Q: The target is a STAS domain-containing protein with this sequence: MVDLTLGSTANRDEVMDLFSKIKDAFAAGQDIKLDASAAEDMSPILAQVILSAGRTASDSGHGFTLVSPSPAMIDAFQGYGLFADLMTIPME
The starting binder is a nanobody, numbered sequentially along its chain: QVQLQESGGGLVQAGGSLRLSCAASGRTISDYNMGWFRKAPGKEREFVAAITWFFDVPYYADSVKGRFAFSRDNAKNTVYLQMNSLKPEDTAVYYCVANEAGSGSIRREESYDYWGQGTQVTVSS

This is the structural model for those sequences.
């Protein structure tokens, strides 16, 4: 189990860091919990990384769970037209 | 929409190596999970390996783990299966496969919409 945390914002370097951590966890055969309670901004690239992680986990049989996604995160996905895609990811 | 063409099959002695290639056309492979299945005479098709879209994480059947290495070259729109320490049991027609992310388990043949024609690999004892 790998526990990851989203900050309130994420610049390009932070998004790439998240990408690398998710990739490493999948390569190690580990499940992921991503705490999204602090998220205030959601760039399109960060949204893509999160959605891609959910799809990869489903396709490969790994666990990927969003923990306490913030209202701001949910609003951002709705604004991108990606709410239905977000709801395919398990949440706690 | 995506067409897949395998190459690199052939006859090899046990313990030898082969490198299979699968060139894609029509669409870029960066958006697809890619995989290999094989069919031996008298047996069902079986999963060999897959590599996930976006994160490029490879997965292998237990029978080939440690001997086969799967890789993706997005610039050439091609994936490769390096097969080392080949055994007579690896003799089969090898099929390159692809599906869109989210279409189902990468290990199940039913999840793949796109299939190549196959390339024969024969391993002599």
């Amino acid at each position: 189990m790998v526990d990851l945390t989203l900050g309130s914002t994420a610049n390009r370097d932070e998004v790439m860091d998240l990408f690398s951590k998710i990739k490493d966890a999948f390569a190690a055969g580990q499940d992921i919990k991503l705490d999204a309670s602090a998220a205030e901004d959601m760039s399109p690239i960060l949204a893509q990384v999160i959605l891609s992680a959910g799809r990869t986990a489903s396709d490969s049989g790994h666990g990927f769970t969003l923990v306490s996604p913030s209202p701001a995160m949910i609003d951002a996905f709705q604004g991108y037209g990606l709410f239905a895609d977000l709801m395919t990811i398990p949440m706690e | 929409q995506v067409q897949l063409q395998e190459s690199g099959g052939g006859l090899v002695q046990a313990g030898g190596s082969l490198r299979l290639s699968c060139a894609a056309s029509g669409r870029t492979i960066s958006d697809y999970n890619m995989g290999w299945f094989r069919k031996a005479p008298g047996k069902e098709r079986e999963f060999v390996a897959a590599i996930t879209w976006f994160f490029d994480v490879p997965y292998y059947a237990d029978s080939v783990k440690g001997r086969f290495a799967f890789s993706r070259d997005n610039a050439k729109n091609t994936v490769y299966l390096q097969m080392n320490s080949l055994k007579p049991e690896d003799t089969a027609v090898y099929y390159c496969v692809a599906n869109e992310a989210g279409s189902g388990s990468i290990r199940r043949e039913e999840s793949y919409d796109y299939w190549g024609q196959g390339t024969q690999v024969t391993v002599s004892s």
Where do they meet?

A: At a mostly helical site. Target Phe19 to Ala27 and Gln48 to Ser52 form a largely nonpolar patch, near Arg55, Thr56, Asp59, Ser60 and a loop bearing His62. The binder's CDR2 loop covers the patch, while CDR1 and CDR3 reach Asp59. All structures and binding effects here come from prediction, not laboratory tests.

Q: What happens when the binder takes phenylalanine 55 to aspartate in CDR2 and isoleucine 106 to arginine in CDR3?

A: The design ranks far lower than the start, our baseline, and cannot be placed reliably. Phe55 normally nestles among target Phe19, Ile22, Lys23, Phe26, Ser52, Ala53 and Thr56, while Ile106 rests against Asp59 and Ser60. Both nonpolar side chains become charged, and burying aspartate is probably costly.

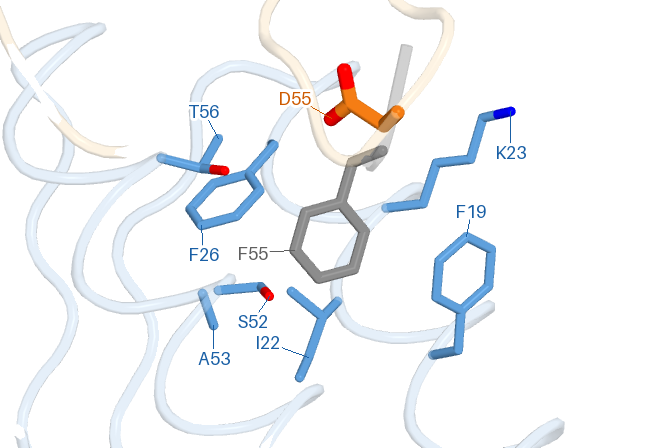
Phenylalanine 55 to aspartate, overlaid on the earlier pose near target Phe19, Ile22 and Phe26, with the old side chain gray, the new orange and target residues blue. Here and below, any dashes link polar atoms that lie close in one sampled model; the text goes by what most predictions agree on, which may be fewer bonds.

Q: And valine 57 to tyrosine with tyrosine 59 to serine, both in CDR2?

A: They are predicted to weaken binding greatly, leaving the pose uncertain. Val57 lies against target Phe26 and Ala27, where tyrosine may be too large. Tyr59 contacts target Ser60 and hydrogen-bonds to His62, a reach serine probably lacks.

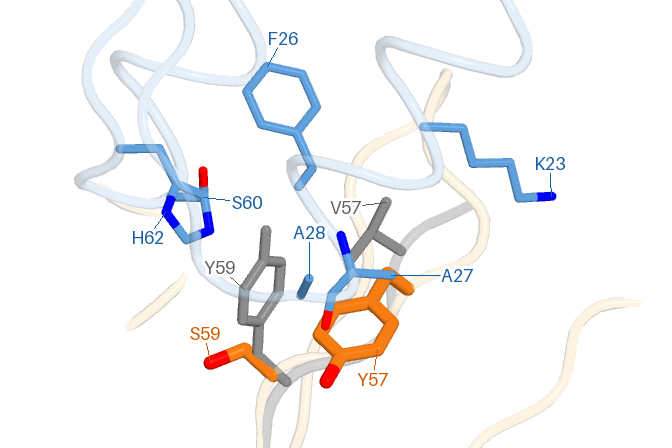
Valine 57 to tyrosine and tyrosine 59 to serine, overlaid on the earlier pose near target Phe26, Ala27, Ser60 and His62.

Q: What about valine 57 to methionine with glycine 104 to alanine?

A: This too ranks far lower, without a dependable pose. Methionine keeps the nonpolar character but may be too long for the space beside target Phe26 and Ala27. Gly104 only grazes target Asp59, though its flexibility could matter to CDR3.

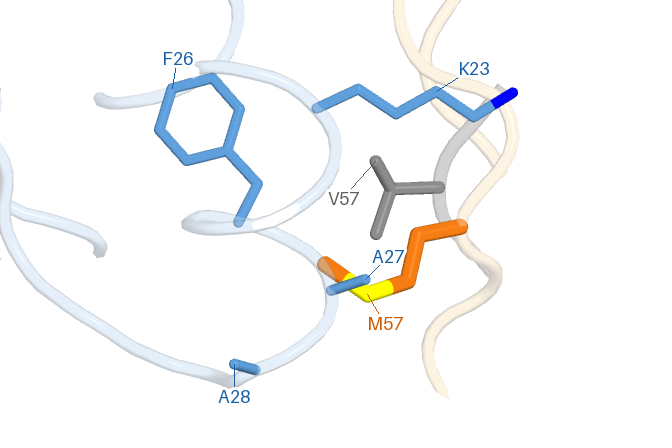
Valine 57 to methionine, overlaid on the earlier pose near target Phe26 and Ala27.

Q: How does phenylalanine 54 to glutamate fare with alanine 101 to histidine?

A: The pair is predicted to impair binding severely, and no clear arrangement emerges. Phe54 covers target Phe19, Gln48, Val49 and Ser52, a surface probably ill suited to a charge. Ala101 just brushes target Arg55 and Asp59; histidine's share of the loss is unknown.

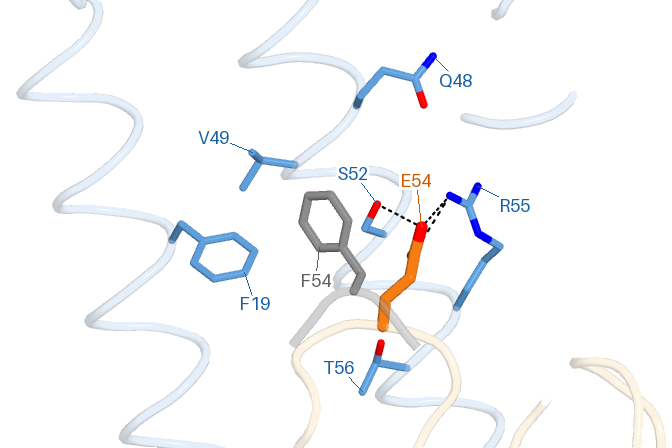
Phenylalanine 54 to glutamate, with target Phe19, Gln48, Val49 and Ser52.

Q: And alanine 101 to proline alone?

A: It is predicted to strengthen binding and becomes the baseline. Where alanine made glancing contact, proline settles against target Arg55. Its ring probably offers a better nonpolar surface to the arginine and may also stiffen CDR3.

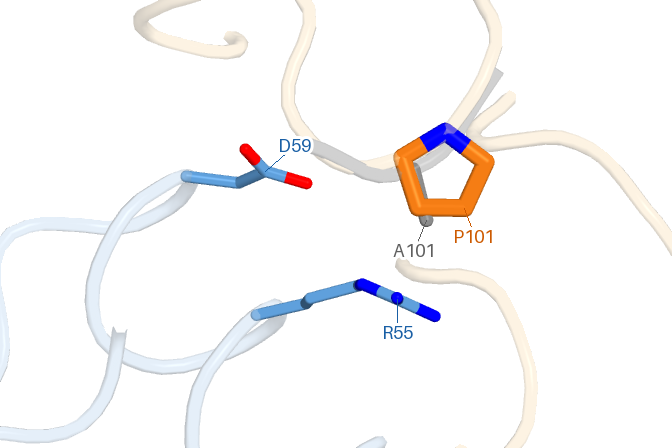
Alanine 101 to proline, with target Arg55 and Asp59.

Q: What comes of phenylalanine 55 to isoleucine with glycine 104 to glutamate?

A: The design ranks far below the new baseline, with its placement unresolved. Branched isoleucine may not fill the space that the flat ring occupies between target Phe19 and Phe26. Glutamate also brings negative charge near target Asp59, so either could be responsible.

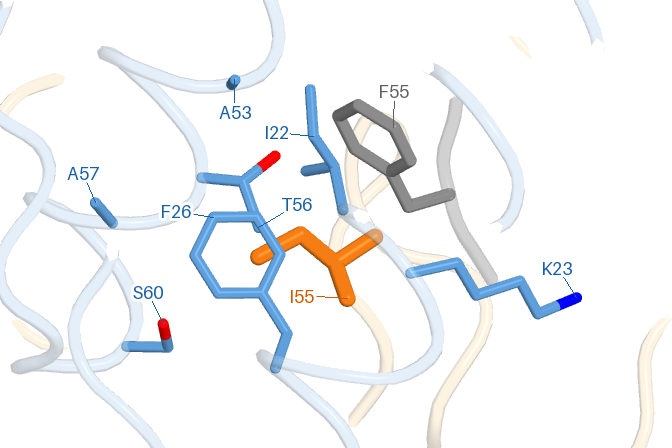
Phenylalanine 55 to isoleucine, overlaid on the earlier pose near target Ile22, Phe26 and Thr56.

Q: Threonine 52 to isoleucine with isoleucine 106 to proline?

A: Together they are predicted to be very damaging, and the pose is unreliable. Thr52 sits against target Thr56, where extra bulk may not fit. Ile106 forms a backbone-to-backbone hydrogen bond with target Asp59, which proline, lacking an amide hydrogen, could disrupt.

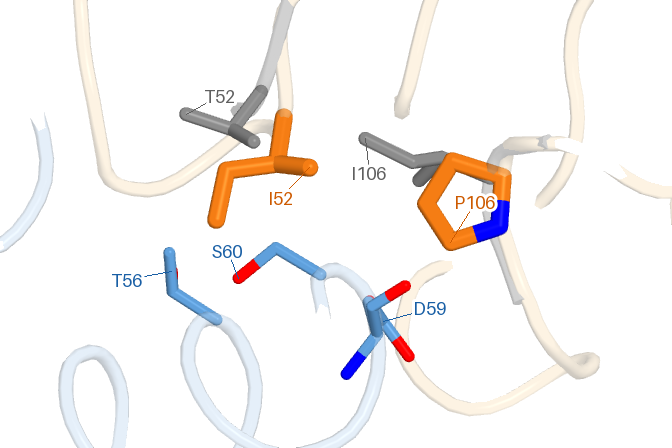
Threonine 52 to isoleucine and isoleucine 106 to proline, overlaid on the earlier pose near target Thr56, Asp59 and Ser60.

Q: How about phenylalanine 55 to leucine with aspartate 56 to tyrosine?

A: Predicted binding diminishes sharply, with no trustworthy pose. The binder's Asp56 only skims target Lys23, although its charge may suit that neighbor. Leucine removes the ring at 55, as aspartate and isoleucine do. That suggests the pocket prefers phenylalanine, but each of these designs carries a second substitution.

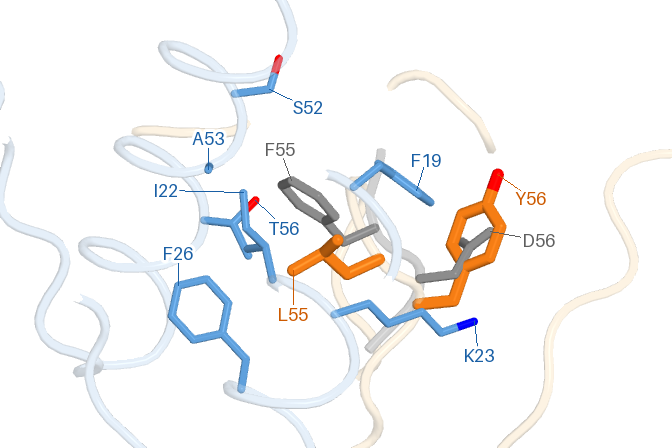
Phenylalanine 55 to leucine and aspartate 56 to tyrosine, with target Phe19, Lys23 and Phe26.

Q: Within CDR3, what do glycine 102 to alanine and serine 105 to arginine do?

A: They rank far lower and leave the binder's position in doubt. The Gly102 backbone hydrogen-bonds to target Asp59, and even a methyl group might disturb that approach. Ser105 hardly meets Asp59; arginine would complement its charge but may be too bulky.

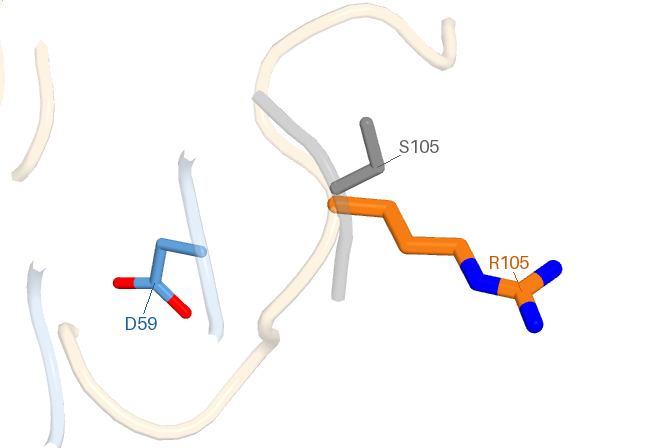
Serine 105 to arginine, overlaid on the earlier pose near target Asp59.

Q: And asparagine 99 to lysine with serine 105 to asparagine?

A: This pair is predicted to improve binding and is carried forward. Asn99 has no lasting target contact, whereas the longer, positive Lys99 forms a salt bridge with target Asp59. Asn105 only brushes Asp59, Ser60 and Gly61. The bridge is the likelier explanation, though this design cannot separate the two.

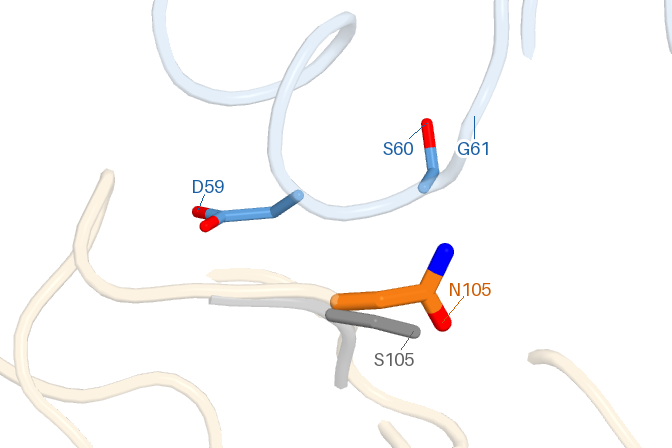
Serine 105 to asparagine, with target Asp59, Ser60 and Gly61.

Q: What follows from glycine 102 to leucine with isoleucine 106 to valine?

A: A far lower rank, and no reliable pose. Both original residues hydrogen-bond to target Asp59 through their backbones. Leucine, like alanine, adds a side chain where there may be no room, while valine shortens the one resting on Asp59 and Ser60.

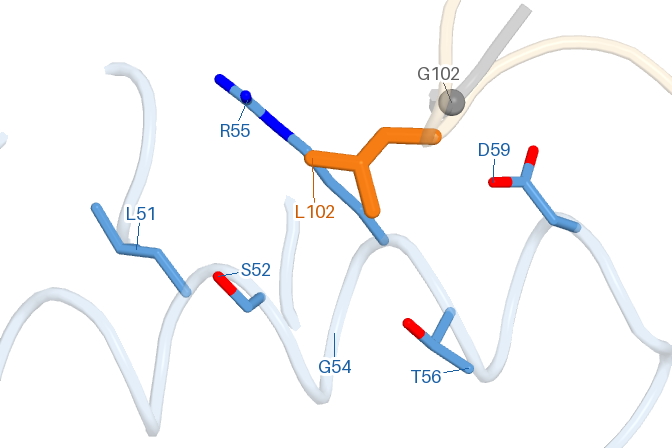
Glycine 102 to leucine, overlaid on the earlier pose near target Arg55, Thr56 and Asp59.

Q: What about tryptophan 53 to asparagine in CDR2 with glutamate 100 to lysine in CDR3?

A: They are predicted to boost binding, and the design becomes the baseline. Trp53 lay against target Ser52 and Arg55; Asn53 merely grazes Thr56. Glu100 was just within reach of target Asp59, and Lys100 makes no stable contact. Elsewhere, the binder's Pro101 regains its contact with Arg55, and Tyr59 loses its hydrogen bond to His62. These contacts do not clearly explain the gain, though removing a negative charge near Asp59 may help.

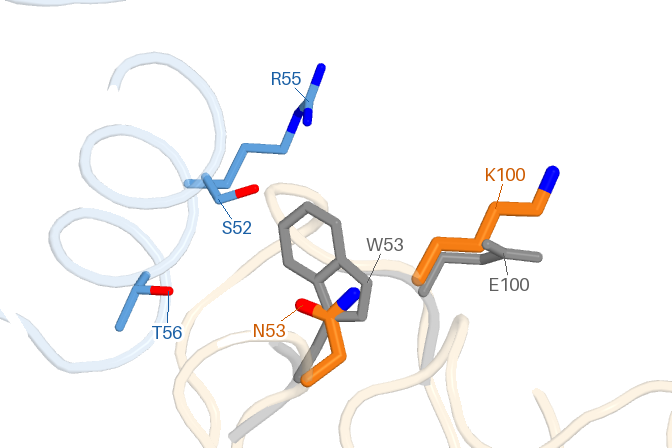
Tryptophan 53 to asparagine and glutamate 100 to lysine, with target Ser52, Arg55 and Thr56.

Q: And proline 101 to glycine with isoleucine 106 to valine?

A: The design ranks far lower. Gly101 retains only faint contact with target Arg55 and Asp59. Val106 keeps the backbone hydrogen bond and contact with Asp59 but loses Ser60. The binder's Lys99 salt bridge also disappears, perhaps because a looser CDR3 no longer holds the lysine in place.

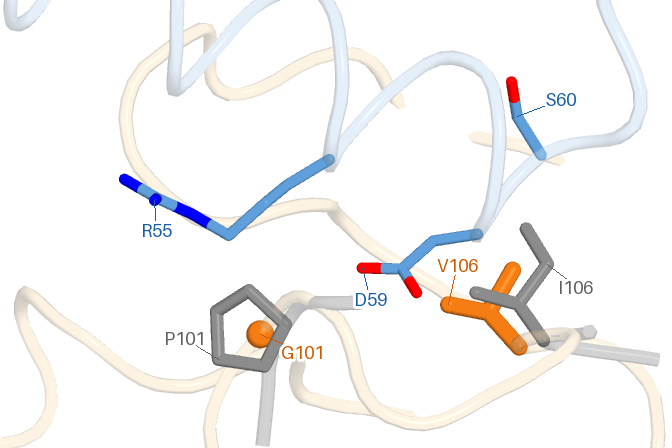
Proline 101 to glycine and isoleucine 106 to valine, with target Arg55, Asp59 and Ser60.

Q: What does lysine 99 to serine do alone?

A: It is predicted to weaken binding. Short, neutral serine loses the salt bridge to target Asp59 and makes no lasting contact. The binder's Tyr59 gains hydrogen bonds to target Ser60 and His62, but these apparently do not compensate. This isolates lysine's value at 99.

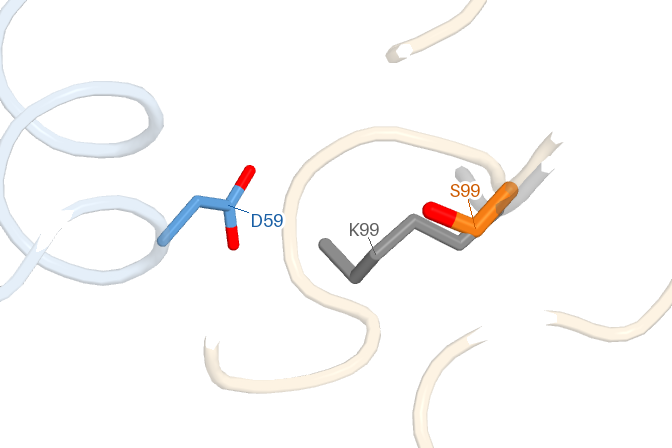
Lysine 99 to serine, with target Asp59.

Q: Asparagine 105 to tyrosine with isoleucine 106 to histidine?

A: These are predicted to be strongly damaging, with no settled pose. Two rings replace a light touch on target Asp59, Ser60 and Gly61 and the close fit of Ile106. They may crowd the end of the target's helix.

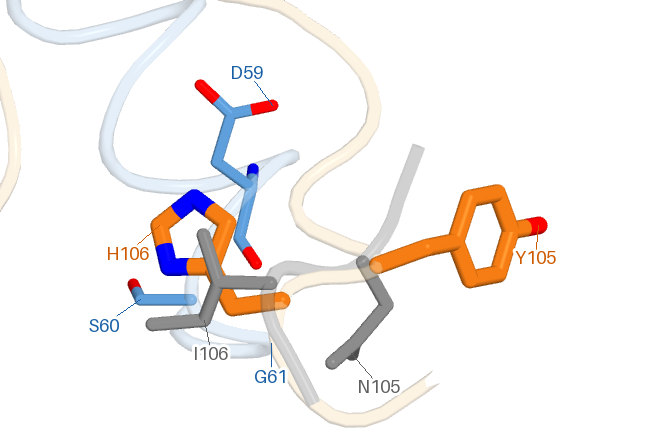
Asparagine 105 to tyrosine and isoleucine 106 to histidine, overlaid on the earlier pose near target Asp59, Ser60 and Gly61.

Q: And phenylalanine 54 to tyrosine with valine 57 to tyrosine?

A: They rank far lower, and the arrangement is uncertain. Tyr54 keeps the ring but adds a hydroxyl near target Phe19 and Val49, which may be hard to bury. Tyr57 again enlarges the side chain facing Phe26 and Ala27, and could account for the loss alone.

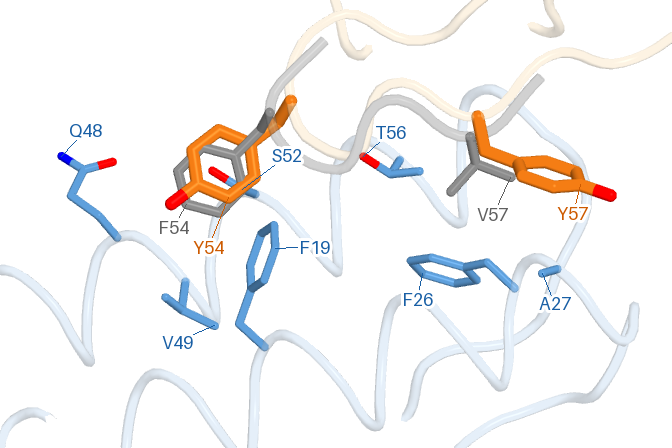
Phenylalanine 54 to tyrosine and valine 57 to tyrosine, with target Phe19, Phe26, Ala27 and Val49.

Q: Which design is best overall?

A: The one carrying Asn53, Lys99, Lys100, Pro101 and Asn105. It ranks far higher than the start and has a confidently predicted interface.
Its sequence is: QVQLQESGGGLVQAGGSLRLSCAASGRTISDYNMGWFRKAPGKEREFVAAITNFFDVPYYADSVKGRFAFSRDNAKNTVYLQMNSLKPEDTAVYYCVAKKPGSGNIRREESYDYWGQGTQVTVSS

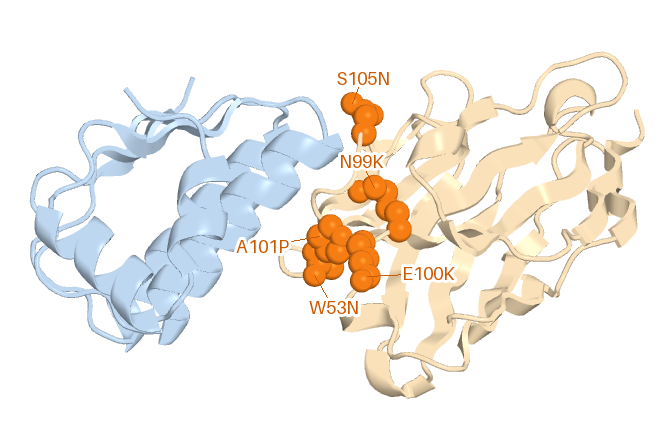
The final complex, with the target pale blue, the binder pale orange and the side chains that differ from the start as orange spheres.

Q: So what does this target want from a binder?

A: The predictions favor phenylalanines at binder positions 54 and 55 over the nonpolar patch, a compact valine at 57, and Thr52 and Tyr59 alongside. Target Asp59 is the polar anchor, engaged by the binder's Asn33 and the backbones of Gly102 and Ile106, while Arg107 hydrogen-bonds to the target's Ser60 backbone. Lysine at 99 to pair with Asp59 and proline at 101 against Arg55 have the clearest support, each from a single substitution.

The predictions disfavor charge at 54 or 55, losing the ring at 55, bulk at 57, replacing Gly102, Gly104 or Ile106, and large side chains at 105. Those cautions all come from paired substitutions, so individual blame remains uncertain.